The target is a DUF488 family protein with this sequence: MVNIQTLGYGGKKSAEFFQELKAIDPDIIIDVRENPDKAFLGCYTRPKLSEKLGEIYTWIPELGNKSRKMPPTLIDEEEGIRKLLELAKDKERFVLLCSEKLEERCHRSYVKARFLESLNDPGLDK

The starting design is a 63-residue helical minibinder: GEEERAVEALLEEFELEPPGRIEFNRRLYLRGQSVEEVRDYFESDDEARMFLLVMRKYVRRHQ

The two are predicted to dock like this:
């Protein structure tokens, strides 16, 4: 039921990134960056993404990668996953947004795996 | 190769940034030219490294 995809904007032009994002057709876009206001290019800052993408864009700071490397250490994994599960009550098509070009170099793959695990075992969150 | 294309794409976008953002990033680069020195401004060391690659090329083109 819930479909979770990841997308990073690194290594491509912004038009390509937004085209890919539109092609996914998400119900909700979750920014999992620790510091989205510091993005190198202005179009990827949280205020600009919020302006461009509207209400389907939200930032969950708890899902930020405190270690800034792999393996990740999230700011507050339990609370971040709880927020995702709450959104999953009425959202189906998720995109986890971060900066890295390669998914394996970004914590978004870890967040996706943990989100899927929690969806498949909802008793863990009670 | 693939890294060079990514650097060039990012450089093209950066050159279109407002003057204030260009100047901020230029000053950041000139103050610290290693991942360790700029790390706190980026989401990851890979992002910091790409910043350094782009800004090195930018500064050399605009000297």
């Amino acid at each position: 039921m819930v479909n979770i995809q990841t997308l990073g904007y690194g290594g491509k032009k912004s038009a390509e990134f937004f085209q890919e994002l539109k092609a996914i057709d998400p119900d909700i876009i979750i920014d999992v960056r620790e510091n989205p206001d510091k993005a190198f290019l202005g179009c990827y800052t949280r205020p600009k993404l919020s302006e461009k993408l509207g209400e389907i864009y939200t930032w969950i700071p708890e899902l930020g990668n405190k270690s800034r490397k792999m393996p990740p250490t999230l700011i507050d994994e339990e609370e971040g996953i709880r927020k995702l599960l709450e959104l999953a009550k009425d959202k189906e098509r998720f995109v986890l947004l971060c900066s890295e070009k390669l998914e394996e170099r970004c914590h978004r793959s870890y967040v996706k795996a943990r989100f899927l695990e929690s969806l498949n075992d909802p008793g863990l969150d009670k | 190769g693939e890294e060079e294309r990514a650097v060039e794409a990012l450089l093209e976008e950066f050159e279109l940034e407002p003057p204030g953002r260009i100047e901020f990033n230029r000053r950041l680069y000139l103050r610290g030219q290693s991942v360790e020195e700029v790390r706190d401004y980026f989401e990851s060391d890979d992002e910091a490294r790409m910043f350094l690659l782009v800004m090195r090329k930018y500064v050399r083109r605009h000297q």

The site consists mostly of loops. Target F40 and L41 form a hydrophobic patch, met by binder L10, F14, N25, F51, V54 and M55, while binder E17 and R21 hydrogen-bond to the adjacent backbone. The binder's first helix runs past target G11, K13 and S14. The loop leading into its fourth helix, and the start of that helix, reach a polar region that includes target R68, S99, E100 and R105. All structures and binding effects here come from computation rather than experiment.

## Design 1: position 46

Changing D to V at position 46 is predicted to weaken binding greatly relative to the starting design, our first baseline. Binder D46 forms a salt bridge with target R105, though it also lies near the like charge of target E100. With valine there is no reliable bound structure, which suggests that an acid is worth more here than relief from that repulsion.

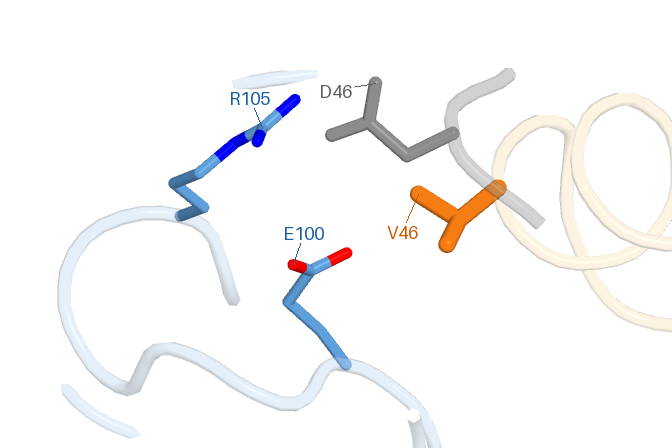
D to V at position 46, with the old side chain gray, the new one orange, and target E100 and R105 blue. Dashes in these pictures mark polar contacts in a single prediction; only those that persist from model to model count as bonds in the text.

## Design 2: positions 44 and 55

With S to L at position 44 and M to V at position 55, computed binding drops sharply. In the baseline, binder S44 hydrogen-bonds to target E100 and binder M55 rests against target F40. Leucine has no hydroxyl and valine has less reach, but the variant cannot be placed confidently, and either edit could be responsible.

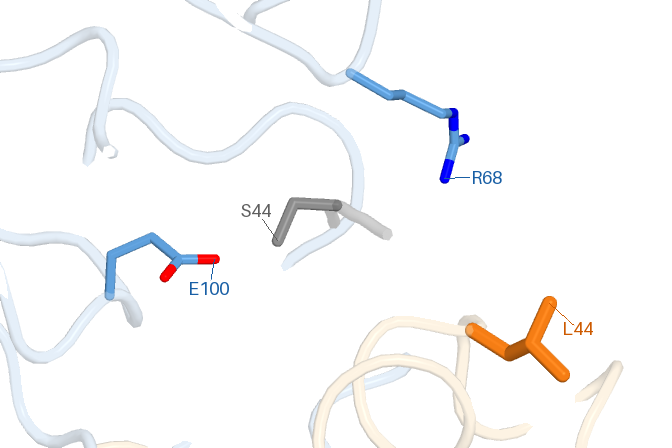
S to L at position 44, overlaid on the baseline pose beside target R68 and E100.

## Design 3: positions 9 and 21

Pairing A to E at position 9 with R to I at position 21 is predicted to weaken binding severely. Binder A9 touches target K13, while binder R21 lies against target G42 and hydrogen-bonds to the backbone of target A39 and F40. An isoleucine side chain cannot make those bonds, a plausible reason why the docking becomes uncertain, though the glutamate may contribute.

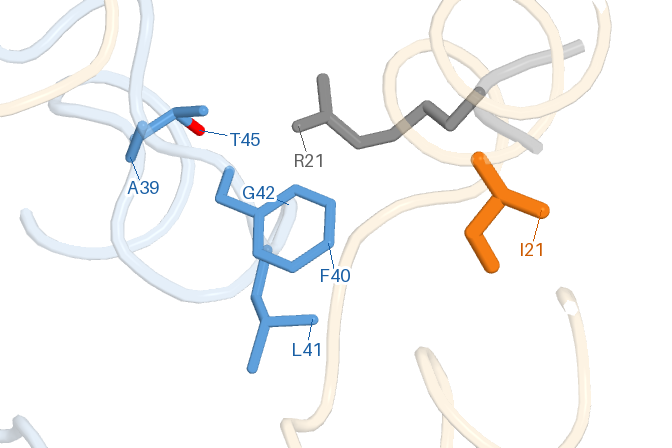
R to I at position 21, superimposed on the baseline pose near target A39, F40 and G42.

## Design 4: position 54

V to M at position 54 sends computed binding far down. Both side chains contact target F40 from the fourth helix, but with methionine present, binder F14, N25 and M55 all lose touch with that ring. The longer side chain seems to keep its own contact at the expense of the surrounding pocket.

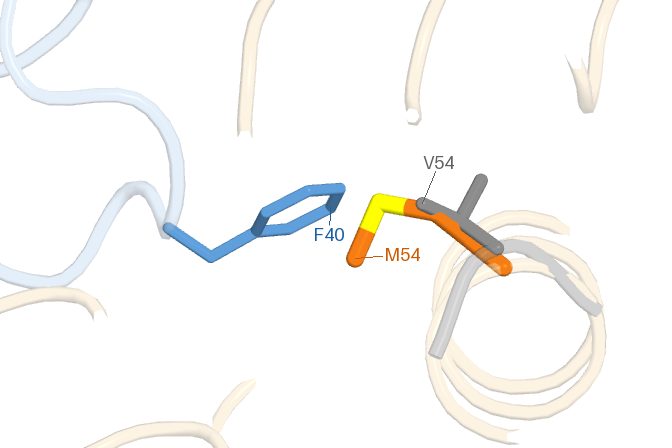
V to M at position 54, next to target F40.

## Design 5: positions 6 and 17

A to Q at position 6 and E to Q at position 17 together lower computed binding substantially. Binder Q6 still touches target G11, and binder Q17 keeps both the contact with target L41 and the hydrogen bond to the backbone of target G42. Elsewhere, binder R21 loses its bond to the backbone of target F40, a small difference that hardly explains so large a drop.

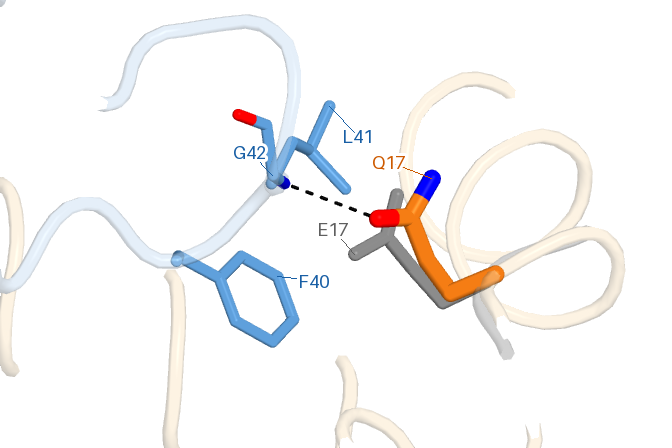
E to Q at position 17, with target F40, L41 and G42.

## Design 6: positions 14 and 17

Combining F to L at position 14 with E to S at position 17 is predicted to weaken binding greatly. Binder F14 normally meets target F40, and binder E17 reaches target L41 and G42. No dependable complex emerges. Both replacements are smaller and may leave the patch poorly covered.

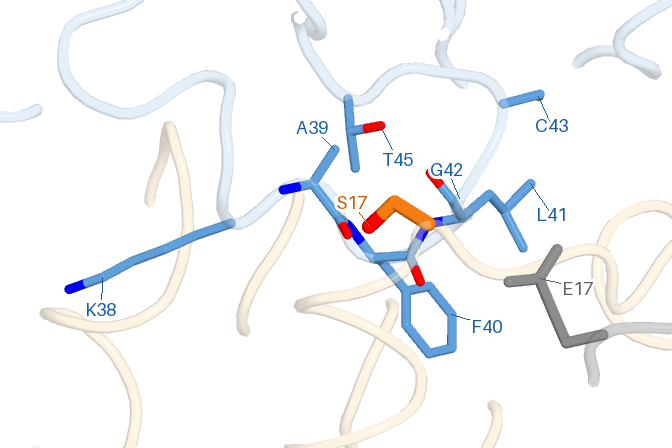
E to S at position 17, placed on the baseline pose near target F40, L41 and G42.

## Design 7: positions 17 and 47

With E to T at position 17 and E to K at position 47, computed binding falls steeply. Threonine may be too short to reach target L41 and G42 as glutamate does, and lysine reverses the charge of a side chain that hydrogen-bonds to target S99. The binder's placement is uncertain, and the two effects cannot be separated.

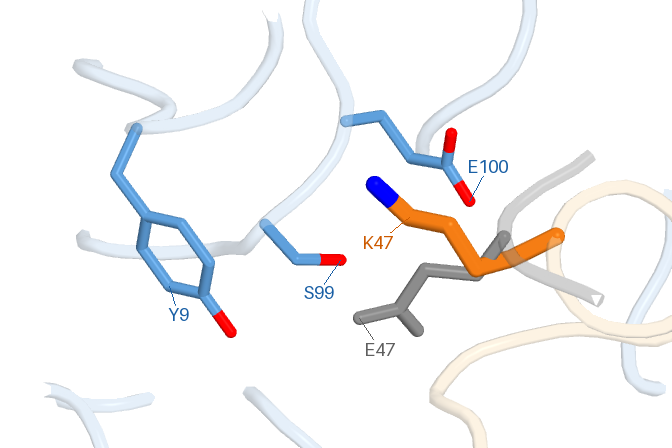
E to K at position 47, with target Y9, S99 and E100.

## Design 8: position 13

E to K at position 13 is predicted to make binding much weaker. Binder E13 nestles against target K13, S14 and L41, hydrogen-bonding to both the backbone and the side chain of that serine. Lysine cannot accept such bonds and would bring positive charge near target K13, which may be why no convincing pose is found.

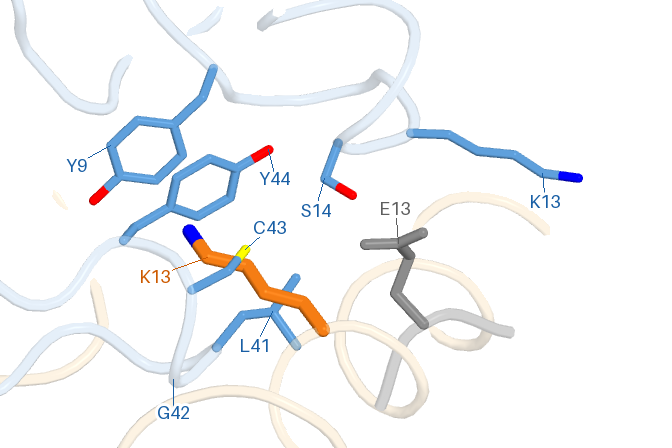
E to K at position 13, overlaid on the baseline pose by target K13, S14 and L41.

## Design 9: position 47

Changing E to Q at position 47 cuts computed binding heavily. Glutamine is about the same size and could in principle keep the hydrogen bond to target S99, yet the complex is no longer well defined. The carboxylate itself appears to matter.

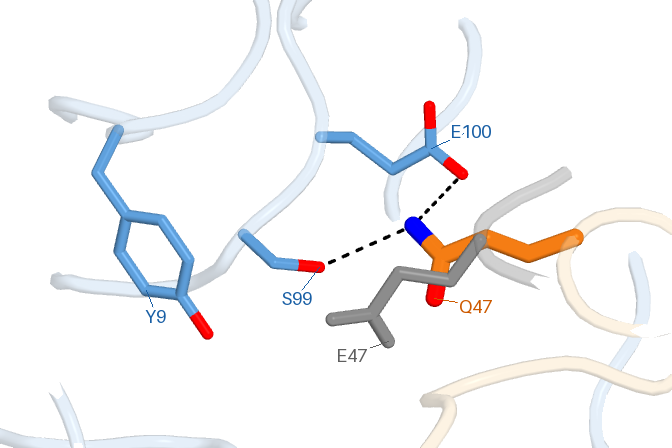
E to Q at position 47, beside target Y9, S99 and E100.

## Design 10: position 13

With E to Q at position 13, computed binding goes down a long way. Binder Q13 still hydrogen-bonds to the side chain of target S14, but loses the backbone bond and the packing against target K13, S14 and L41. A carboxylate, which accepts hydrogen bonds on both oxygens, probably suits this serine better than an amide does.

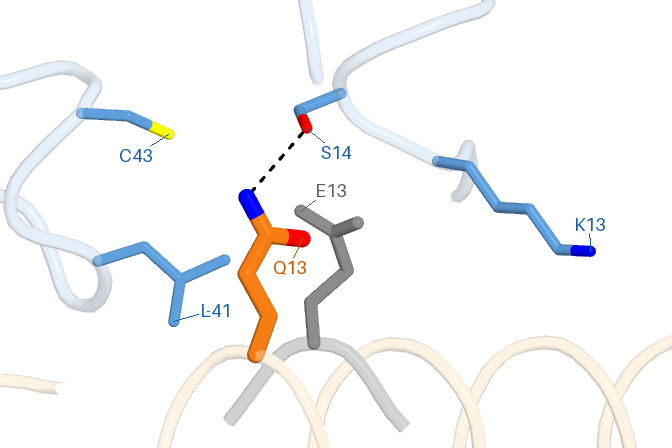
E to Q at position 13, with target K13, S14 and L41.

## Design 11: position 25

N to R at position 25 is predicted to strengthen binding greatly, and this design becomes the baseline. Binder N25, in the second helix, only leans on target F40. Arginine keeps that contact and adds hydrogen bonds to the backbone of target A39 and F40, joining binder R21. Its length and its donor groups, well suited to backbone carbonyls, probably explain the gain.

Binder E43 also rearranges, gaining packing and a backbone-to-backbone bond with target K38 and a hydrogen bond to target S99. It gives up its packing against target E34 and its bond to the backbone of target N35, while binder S44 lets go of target E100.

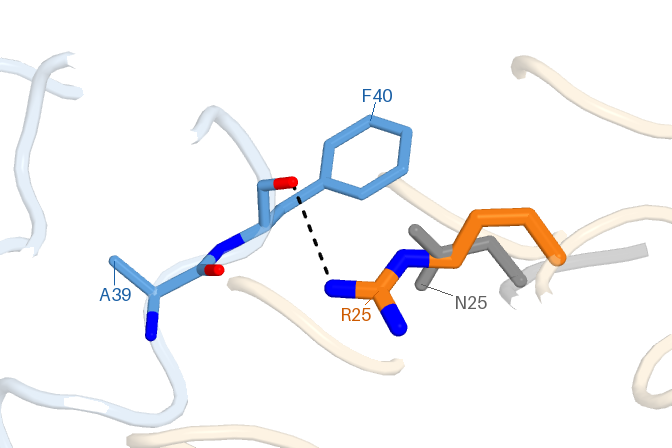
N to R at position 25, beside target A39 and F40.

## Design 12: positions 31 and 46

On the baseline carrying R25, R to E at position 31 and D to E at position 46 lower computed binding sharply. Binder R31 has no persistent contact with the target, and binder D46 now rests against target E100. The variant has no trustworthy pose, and these contacts do not explain why.

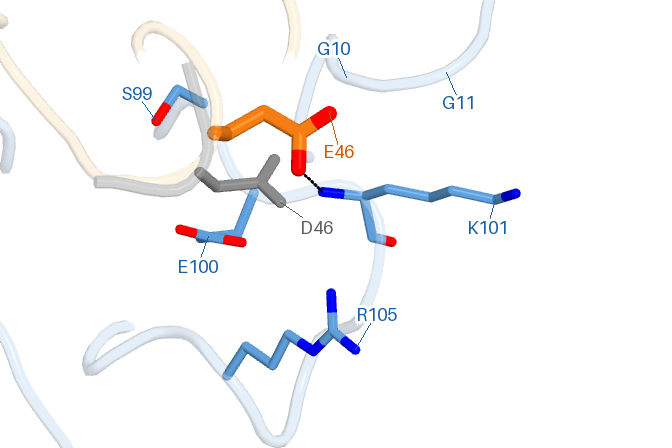
D to E at position 46, near target E100, K101 and R105.

## Design 13: position 42

F to L at position 42 is predicted to weaken binding severely. This binder loop residue sets its ring against target F40 and hydrogen-bonds through its backbone to target R68. Leucine has the same backbone, so the loss of a clear pose suggests that the ring supports the pocket or the shape of the loop.

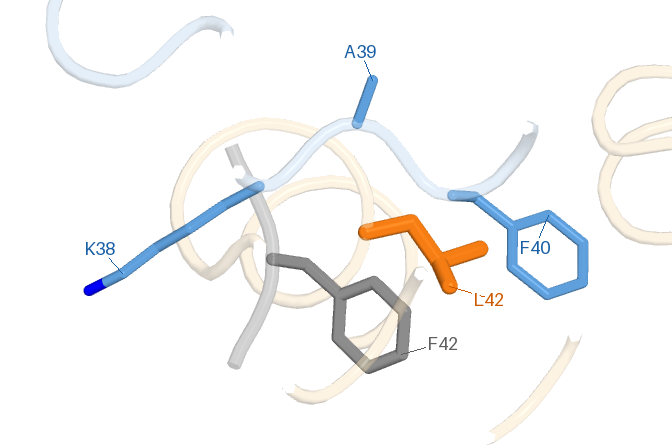
F to L at position 42, superimposed on the baseline pose with target K38, A39 and F40.

## Design 14: positions 13 and 46

With E to D at position 13 and D to E at position 46, computed binding goes up, and both edits join R25 in the baseline. Binder D13 keeps the hydrogen bonds to target S14 and the contact with target L41, though it no longer packs against target K13 or S14. Binder E46 still touches target E100, with their like charges now close.

Both edits preserve the acid and alter its reach, but the contacts offer no clear reason for the gain, and neither edit can be credited alone. Since E46 is tolerated here, the charge reversal at binder position 31 becomes the likelier cause of the drop in design 12.

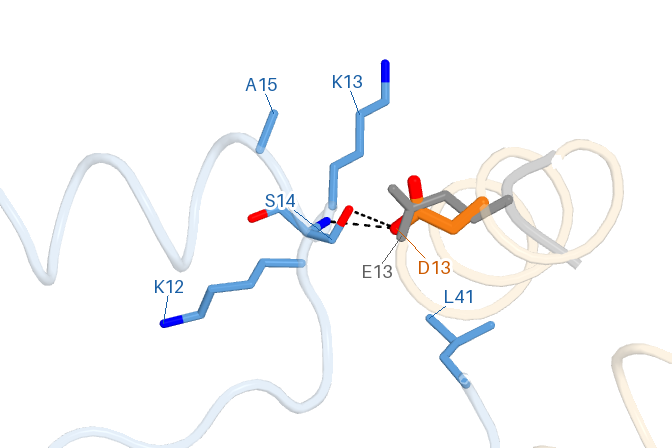
E to D at position 13, with target K13, S14 and L41.

## Design 15: positions 44 and 47

S to Q at position 44 with E to D at position 47 takes computed binding far below the new baseline. Binder S44 only grazes target R68 and S99. Binder E47, however, now hydrogen-bonds to target Y9 and the backbone of target F40, fitting against target Y9, A39 and S99. The variant's docking is unresolved: aspartate may fall short of those partners, or glutamine may crowd the loop.

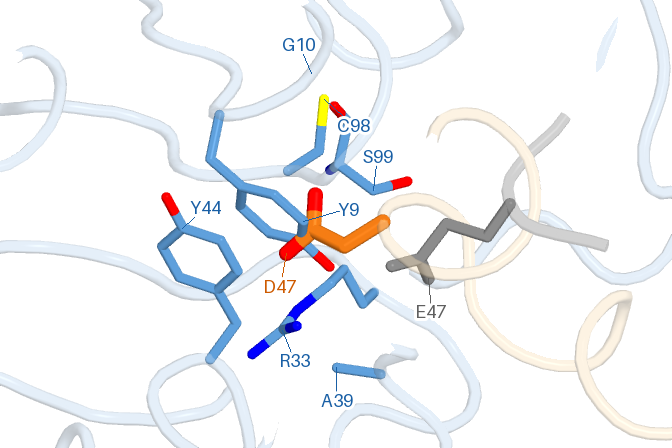
E to D at position 47, placed on the baseline pose among target Y9, A39 and S99.

## Design 16: positions 42 and 46

F to Y at position 42, together with the reversion of E to D at position 46, is predicted to weaken binding greatly. Tyrosine adds a hydroxyl to the ring that meets target F40, and aspartate shortens the acid beside target E100. No reliable complex results. Earlier baselines dock with D46, so suspicion leans toward the tyrosine, although it is not tested alone.

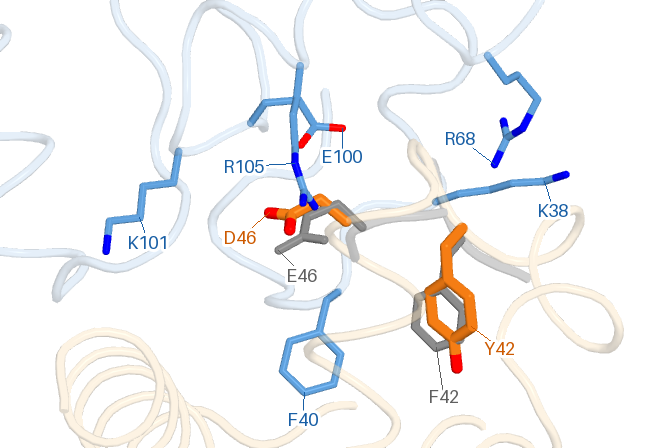
F to Y at position 42 and E to D at position 46, with target F40, R68, E100 and R105.

## Design 17: positions 6 and 14

After A to V at position 6 and F to R at position 14, computed binding drops steeply. Valine adds bulk where binder A6 sits against target G11, and arginine puts a charge where binder F14 meets target F40. Either could unsettle the first helix, and the binder cannot be positioned with confidence.

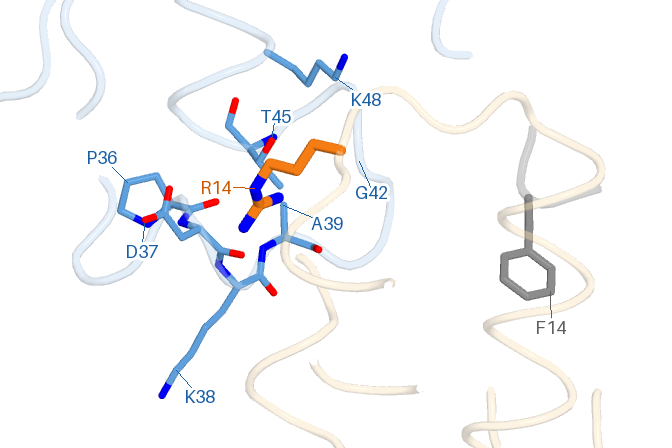
F to R at position 14, overlaid on the baseline pose near target K38, A39 and G42.

## Design 18: position 21

R to S at position 21 is predicted to make binding far weaker. Serine is presumably too short to replace the arginine's bonds to the backbone of target A39 and F40, or its contact with target G42, and the bound arrangement becomes uncertain. Binder R25 apparently cannot stand in for its neighbour.

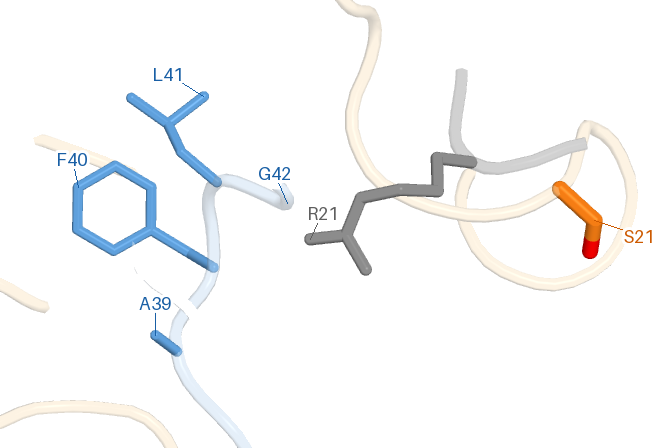
R to S at position 21, with target A39, F40 and G42.

## Design 19: positions 25 and 42

With R to Y at position 25 and F to E at position 42, computed binding falls heavily. Binder Y25 keeps the contact with target F40 and the bond to target A39, but not the bond to the F40 backbone. Binder E42 merely brushes target F40 and R68.

Binder F14 gains contact with target L41, and binder M55 with target F40. Binder E43 disengages from target K38 and swaps packing against target N35 for a bond to its backbone. The gains seem not to offset the losses, which cannot be assigned to one edit.

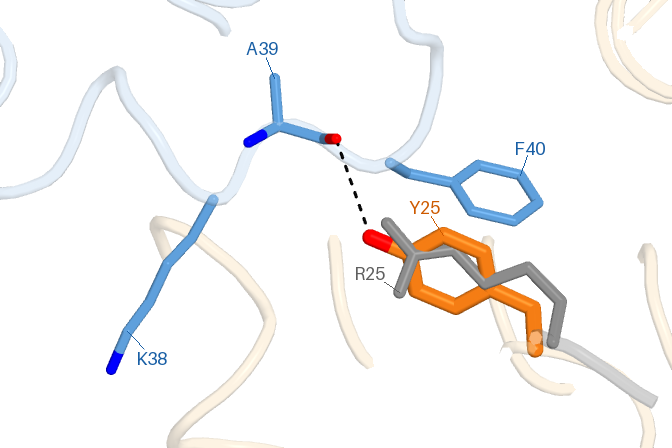
R to Y at position 25, beside target K38, A39 and F40.

## The resulting binder

The best design overall is design 14, with far stronger predicted binding than the start. It carries E to D at position 13, N to R at position 25 and D to E at position 46: GEEERAVEALLEDFELEPPGRIEFRRRLYLRGQSVEEVRDYFESDEEARMFLLVMRKYVRRHQ

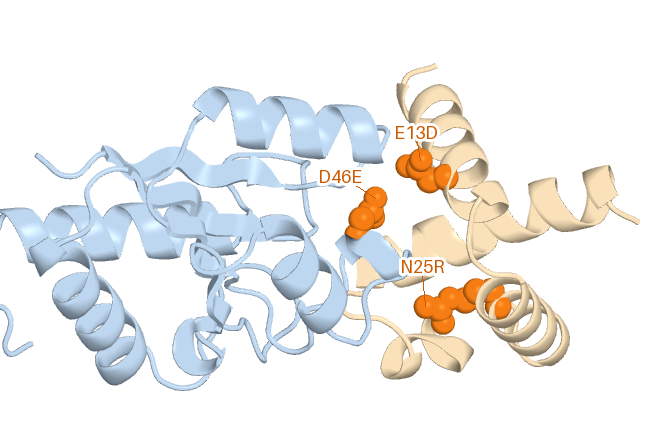
The whole final complex, with the target pale blue, the binder pale orange and the edited side chains D13, R25 and E46 as orange spheres.

## What this target wants

The predictions favor a binder that surrounds target F40 and hydrogen-bonds to the backbone of its loop. Binder L10, F14, F42, F51 and V54 provide the hydrophobic pocket, with phenylalanine preferred at position 42 and compact valine at 54. Arginines at binder positions 21 and 25 supply the hydrogen bonds, the latter being the only gain isolated to a single edit.

Around that core, the predictions favor acids on the binder: aspartate or glutamate at 13 for target S14, glutamate at 47 for target Y9 and S99, and an acid at 46 despite nearby target E100. Binder E17 also looks worth keeping, though it is only ever changed alongside another residue. The edits to avoid are those that neutralize or reverse these acids, shorten binder R21, or alter the size or polarity of the hydrophobic side chains around target F40.